A minibinder for a Microvirga DUF465 protein

A lone phenylalanine stands among the methionines, leucines and acidic side chains of a helical surface on the target, a DUF465 domain-containing protein from Microvirga. The structures and binding outcomes described here all come from computation, and none has been measured.

Target sequence: MFKETQLHQEFSDLEQHMRLLDRRLSDALHRIRHGSSEDLVEKARQDERQLLTELDRLMTRMRAIEGQLLQIQKTATRH

Starting binder: SPEERRRLEELLEEARRLKEEAEEVRDPEEARRYVRALSALKEEIVRAGEASGDPNSSRVRQMLIILYPFIARMKIRLARA

In silico complex, binder last:
Amino acid sequence: MFKETQLHQEFSDLEQHMRLLDRRLSDALHRIRHGSSEDLVEKARQDERQLLTELDRLMTRMRAIEGQLLQIQKTATRH
Amino acid sequence: SPEERRRLEELLEEARRLKEEAEEVRDPEEARRYVRALSALKEEIVRAGEASGDPNSSRVRQMLIILYPFIARMKIRLARA
């Protein structure tokens, strides 16, 4: 019970973090599309790459938590 | 290719529509059908993104940010029910 509650909280926190990164990704893509100079566009491309790497990391952790929650639920249902 | 890009755009649009429909679902049997449909569509989007090359990969990732947690939440909820 305590571990399951903590896992749900961590999943929710990661979901919120992914939404924030999605907004930052949209901002970076806008700057890539509408940048006034090559330097600004290149900086925005660097930001995009870093944001995508972070999103991959978060999704990997979320998949691990999902697996743990589903396993906990299987065990609880079977008793 | 233009045809691959068009197909990817169609898949992305369908995913958004199905997710919006699934948000209203309360019945567990109906929810299971949406989980299967959205999961299959997610896999199609991943494959289409891999086939289409660089310009479409950012759009695929943005959609997966939305789809994956939504599908996972439905699966976890259904497992508790």

The 81-residue binder meets this surface with its third helix. Each round makes substitutions in the template, the best binder so far, and is judged against it.

Round 1. Changing binder Lys75 to Glu is predicted to be strongly deleterious. The lysine forms a salt bridge with target Glu66, whereas the glutamate puts a negative charge beside it. Trading attraction for repulsion probably explains the loss.

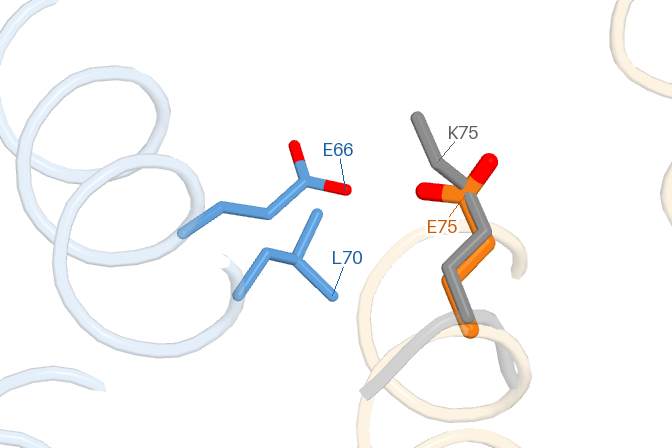
Lys75 to Glu near target Glu66 and Leu70, with the old side chain gray, the new one orange and target residues blue. Only one of the repeated predictions is pictured each time, with dashes for its possible hydrogen bonds; the description keeps to bonds found in a majority of the models.

Round 2. Tyr68 to Phe, with Arg80 to His, is predicted to diminish binding greatly. Phenylalanine still lies against target Met59, Met62 and Arg63, but loses the tyrosine's hydrogen bonds to the target backbone and Glu66. Histidine keeps contact with target Gln73 and adds a hydrogen bond. Neither substitution can be blamed separately.

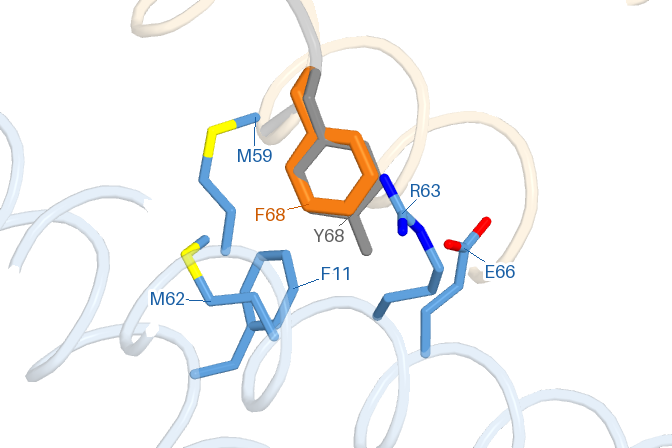
Tyr68 to Phe among target Phe11, Met59, Met62, Arg63 and Glu66.

Round 3. Together, Pro55 to Glu and Arg80 to Gln are predicted to be beneficial, and both enter the template. Binder position 55 makes no lasting target contact in either form, and glutamine rests on target Gln73 as arginine does. Elsewhere, binder Gln62 gains a hydrogen bond to target Asp22. Contacts at the substituted positions do not explain the gain.

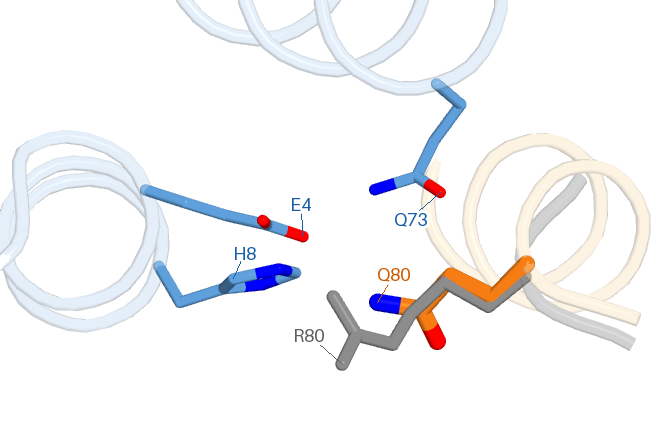
Arg80 to Gln with target Glu4, His8 and Gln73.

Round 4. The pairing of Ala72 to Ile with Ala79 to Gln is predicted to be highly deleterious. Isoleucine adds target Met62 to its neighbours Phe11 and Glu66, while glutamine reaches target Leu70 as well as Gln73. However, binder Tyr68 loses two hydrogen bonds and its contact with target Phe11, so the added bulk may disturb a close fit.

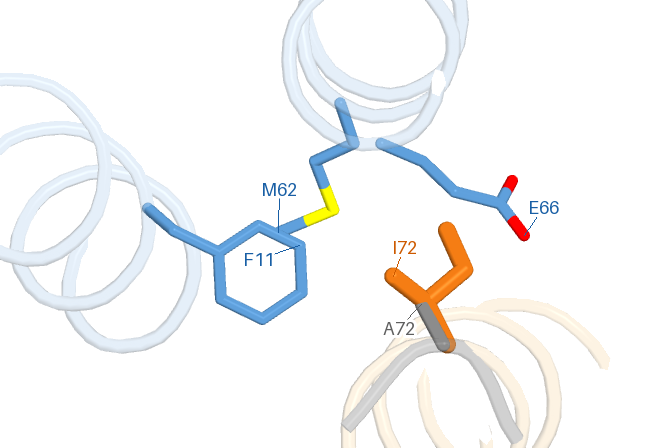
Ala72 to Ile beside target Phe11, Met62 and Glu66.

Round 5. Ala51 to Glu and Arg61 to His are jointly predicted to boost binding, and both are carried forward. Position 51, in the binder's second helix, has no stable target partner. Arginine touches target Leu52 and forms a salt bridge with Asp56; histidine lies against both Leu52 and Leu55 and hydrogen-bonds to that aspartate. Target Met59 also exchanges binder Tyr68 for Leu64. A compact polar ring may suit this partly greasy patch, though its contribution is not isolated.

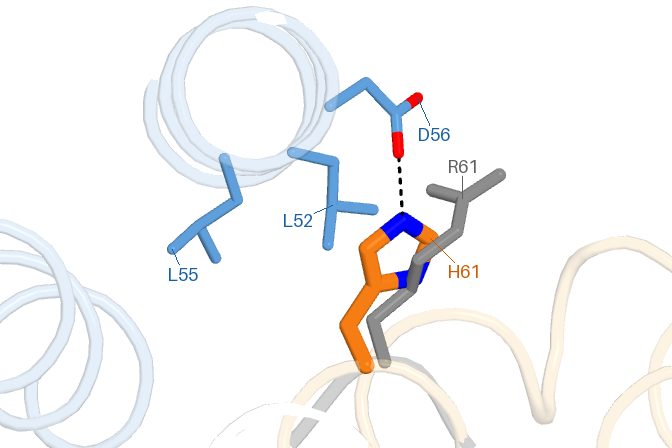
Arg61 to His near target Leu52, Leu55 and Asp56.

Round 6. Gln62 to Arg is predicted to be neutral, so the template keeps glutamine. Hydrogen bonds to target Asp22 and Ser26 give way to a salt bridge with Asp22 and packing against both, while contact with target Leu25 persists. The two arrangements appear roughly equivalent.

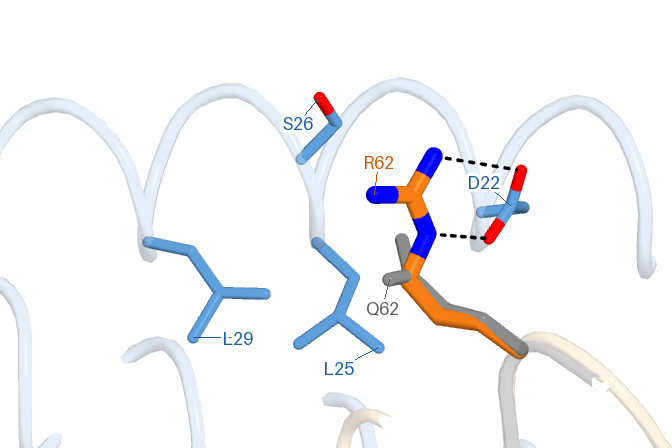
Gln62 to Arg with target Asp22, Leu25, Ser26 and Leu29.

Round 7. Combining Leu64 to Lys with Lys75 to Ala is predicted to diminish binding sharply. The new lysine still touches target Met59, bringing charge to a nonpolar neighbour. Alanine scarcely reaches target Glu66 and Leu70, and the salt bridge disappears, as do hydrogen bonds from binder His61 and Gln62 to target aspartates. Either substitution could contribute.

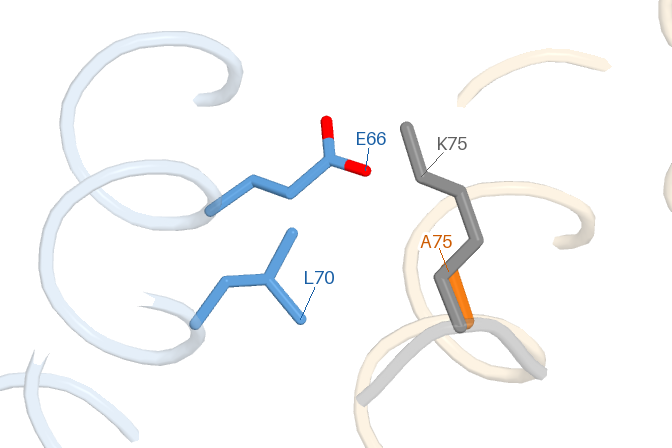
Lys75 to Ala beside target Glu66 and Leu70.

Round 8. Lys75 to Glu, now with Ala79 to Val, is predicted to be severely deleterious. Valine adds contact with target Leu70, but glutamate again faces the like charge of target Glu66, and binder Tyr68 loses its hydrogen bonds to the target backbone. Round 1 suggests that the charge reversal is enough to account for this.

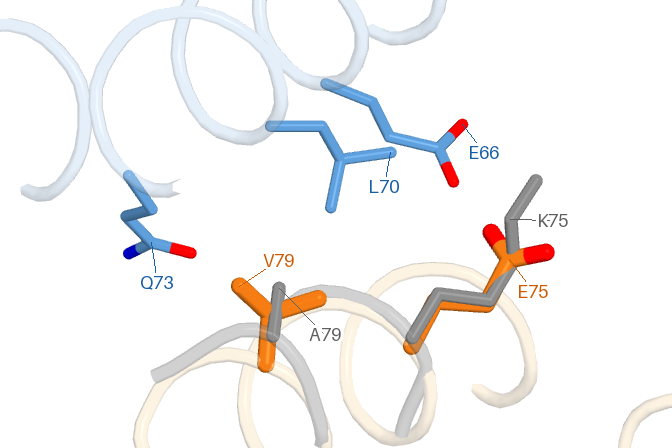
Ala79 to Val and Lys75 to Glu near target Glu66, Leu70 and Gln73.

Round 9. With Arg59 to Lys and Arg73 to Tyr, binding is predicted to diminish greatly. Binder Arg59 sits near the like charge of target Arg33, while lysine has no regular partner. Binder Arg73 lies on target Phe11 and pairs with Glu15, but tyrosine meets target Leu52 in a different binding orientation. Losing the salt bridge may help displace the helix.

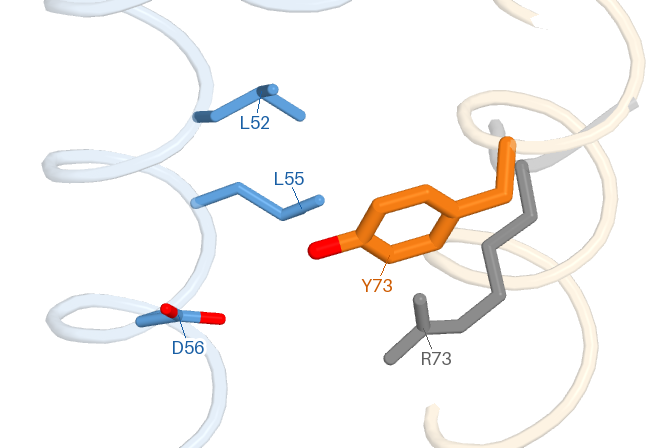
Arg73 to Tyr near target Leu52, Leu55 and Asp56, with the old binder overlaid on the new pose.

Round 10. On its own, Tyr68 to Ile is predicted to be beneficial, and it joins the template. Isoleucine gives up the tyrosine's hydrogen bonds and its contacts with target Phe11, Arg63 and Glu66, settling against Met59 and Met62. Binder His61 now also reaches target Met59. A branched aliphatic group may fit these methionines better than an aromatic ring does. The hydrogen bonds appear dispensable, which cautions against attributing round 2 to their loss alone.

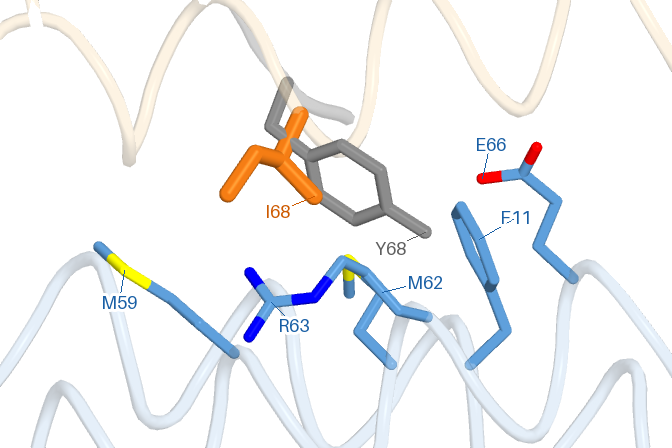
Tyr68 to Ile among target Phe11, Met59, Met62, Arg63 and Glu66.

Round 11. Pro69 to Arg plus Gln80 to Leu is predicted to be strongly deleterious. In the template, proline nestles among target Phe11, Glu15, Met18 and Met62, and glutamine touches target Gln73. The variant cannot be placed reliably, so crowding by the long arginine is only a possibility.

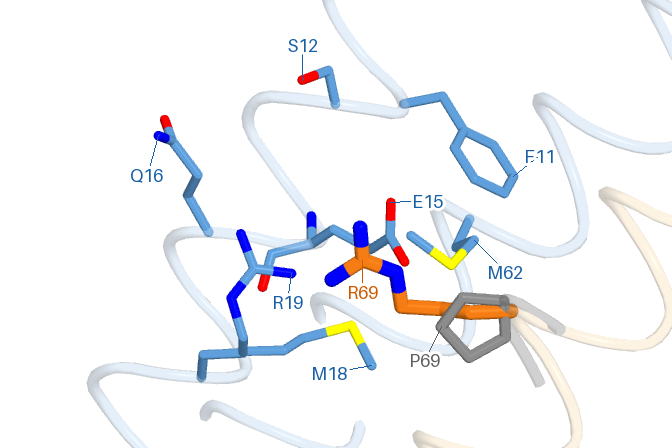
Pro69 to Arg, overlaid on the template's pose, near target Phe11, Glu15, Met18 and Met62.

Round 12. Changing Ile65 to Leu and Ile76 to Glu is predicted to diminish binding severely. Binder Ile65 contacts target Met18, Asp22 and Leu55, while binder Ile76 covers target Leu69 and Leu70. A carboxylate would plausibly suit those leucines poorly, but no dependable arrangement of the complex emerges to show it.

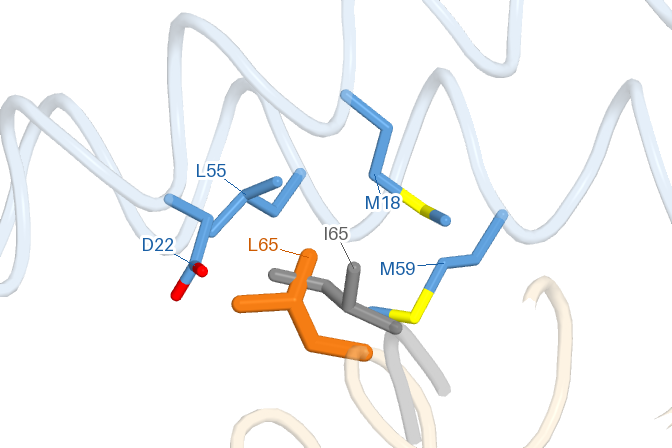
Ile65 to Leu with target Met18, Asp22, Leu55 and Met59.

Round 13. Ser58 to Leu, alongside Ile76 to His, is predicted to be highly deleterious. Serine sits against target Leu25 and Leu29 and hydrogen-bonds to Glu48, a bond that a leucine side chain cannot make. Histidine brings polarity to a hydrophobic position. The variant's placement is uncertain, leaving the cause unresolved.

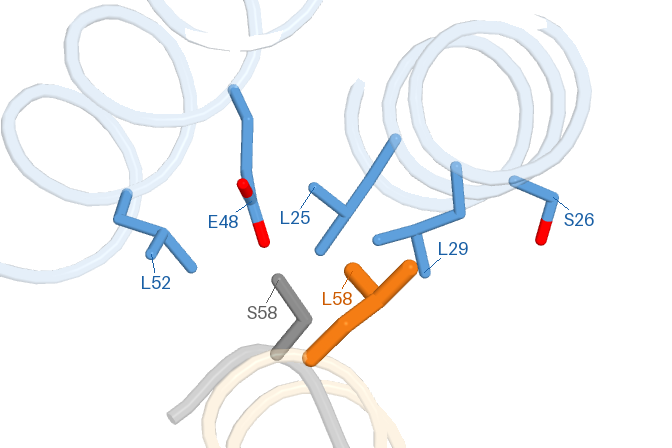
Ser58 to Leu, overlaid on the template's pose, near target Leu25, Leu29 and Glu48.

Round 14. Arg73 to Asn with Lys75 to Arg is predicted to be deleterious. The binder adopts another orientation, without these positions' salt bridges to target Glu15 and Glu66. Asparagine only grazes target Met59, and the new arginine lies against target Leu29 and Leu52. As in round 9, relocation accompanies the loss of binder Arg73, although neither round isolates it.

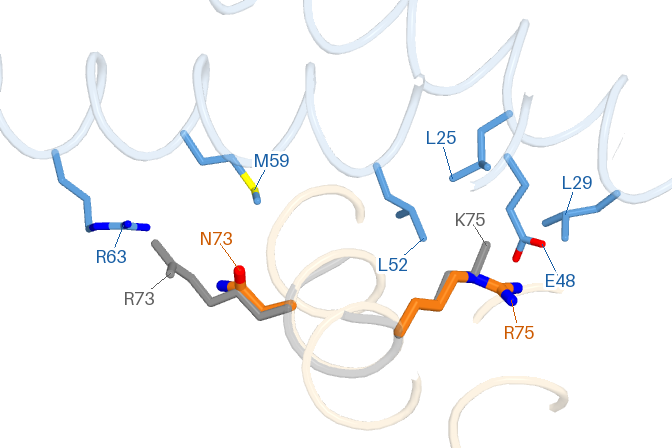
Lys75 to Arg and Arg73 to Asn near target Leu29, Leu52 and Met59, with the old binder overlaid on the new pose.

Round 15. The single substitution Ile65 to Tyr is predicted to diminish binding greatly. No trustworthy bound arrangement results. The space that isoleucine occupies between target Met18, Asp22 and Leu55 probably cannot take a large phenolic ring.

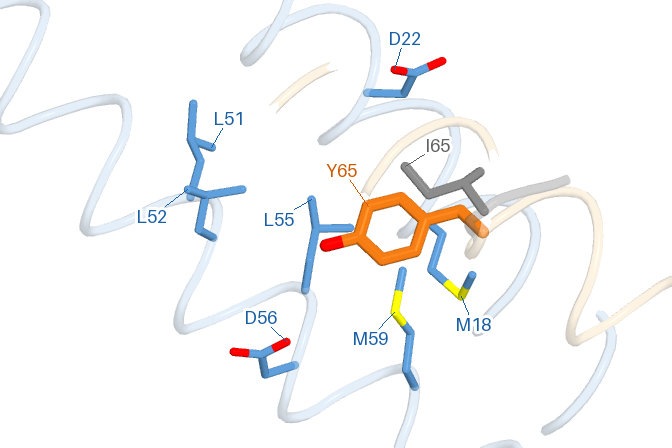
Ile65 to Tyr, overlaid on the template's pose, near target Met18, Asp22 and Leu55.

Round 16. Leu64 to Phe and Ile76 to Leu together are predicted to be strongly deleterious. Position 64 moves from target Met59 to Arg19, and position 76 from target Leu69 and Leu70 to Leu52. Binder Arg73 and Ala79 also lose their respective contacts with target Phe11 and Gln73. Both substitutions preserve hydrophobicity, so the shift suggests that shape matters too.

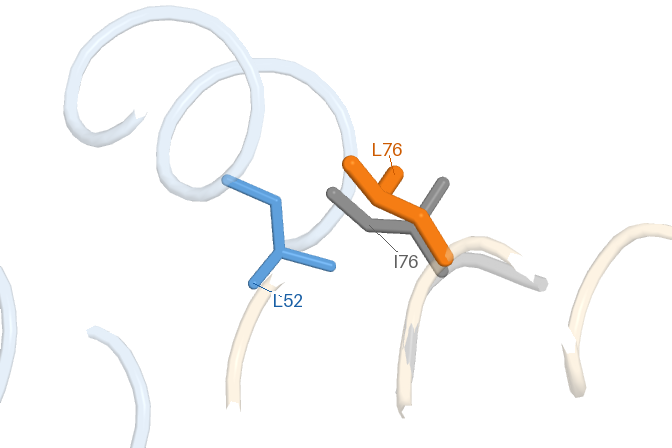
Ile76 to Leu beside target Leu52, with the old binder overlaid on the new pose.

The best design is the template from round 10, carrying Ala51 to Glu, Pro55 to Glu, Arg61 to His, Tyr68 to Ile and Arg80 to Gln. It is predicted to bind far better than the starting design, and its interface is modelled with confidence.

Final binder: SPEERRRLEELLEEARRLKEEAEEVRDPEEARRYVRALSALKEEIVRAGEESGDENSSRVHQMLIILIPFIARMKIRLAQA

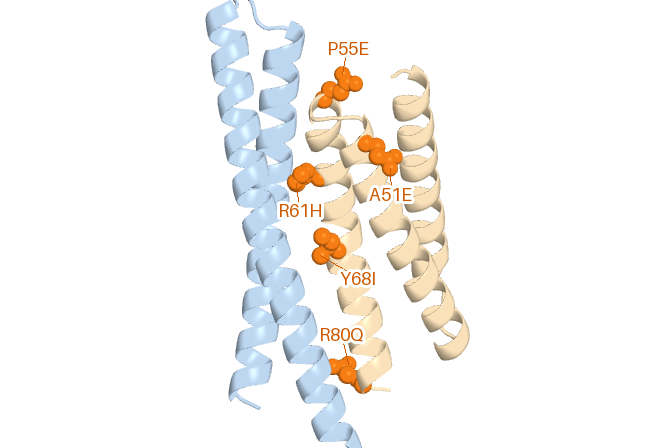
The final complex, with the target pale blue, the binder pale orange and side chains that differ from the start as orange spheres.

Against this target, the predictions favor a helix with a compact, nonaromatic hydrophobic face. Binder Leu64, Ile65, Ile68 and Pro69 cover the target's methionine-rich centre, Ala72 sits by target Phe11, and Ile76 meets the target's Leu69 and Leu70. Single substitutions support isoleucine over tyrosine at both 65 and 68. Beside this face, the predictions favor positive charge, with binder Lys75 opposite target Glu66 and, less certainly, binder Arg73 opposite target Glu15. Binder Ser58, His61 and Gln62 supply hydrogen bonds to further target acids, and arginine serves about equally at 62.

The clearest things to avoid in the binder are an acid at 75 and a bulky ring at 65. Paired substitutions also argue, more tentatively, against enlarging positions 69, 72 and 79 or replacing Leu64, Arg73 and Ile76.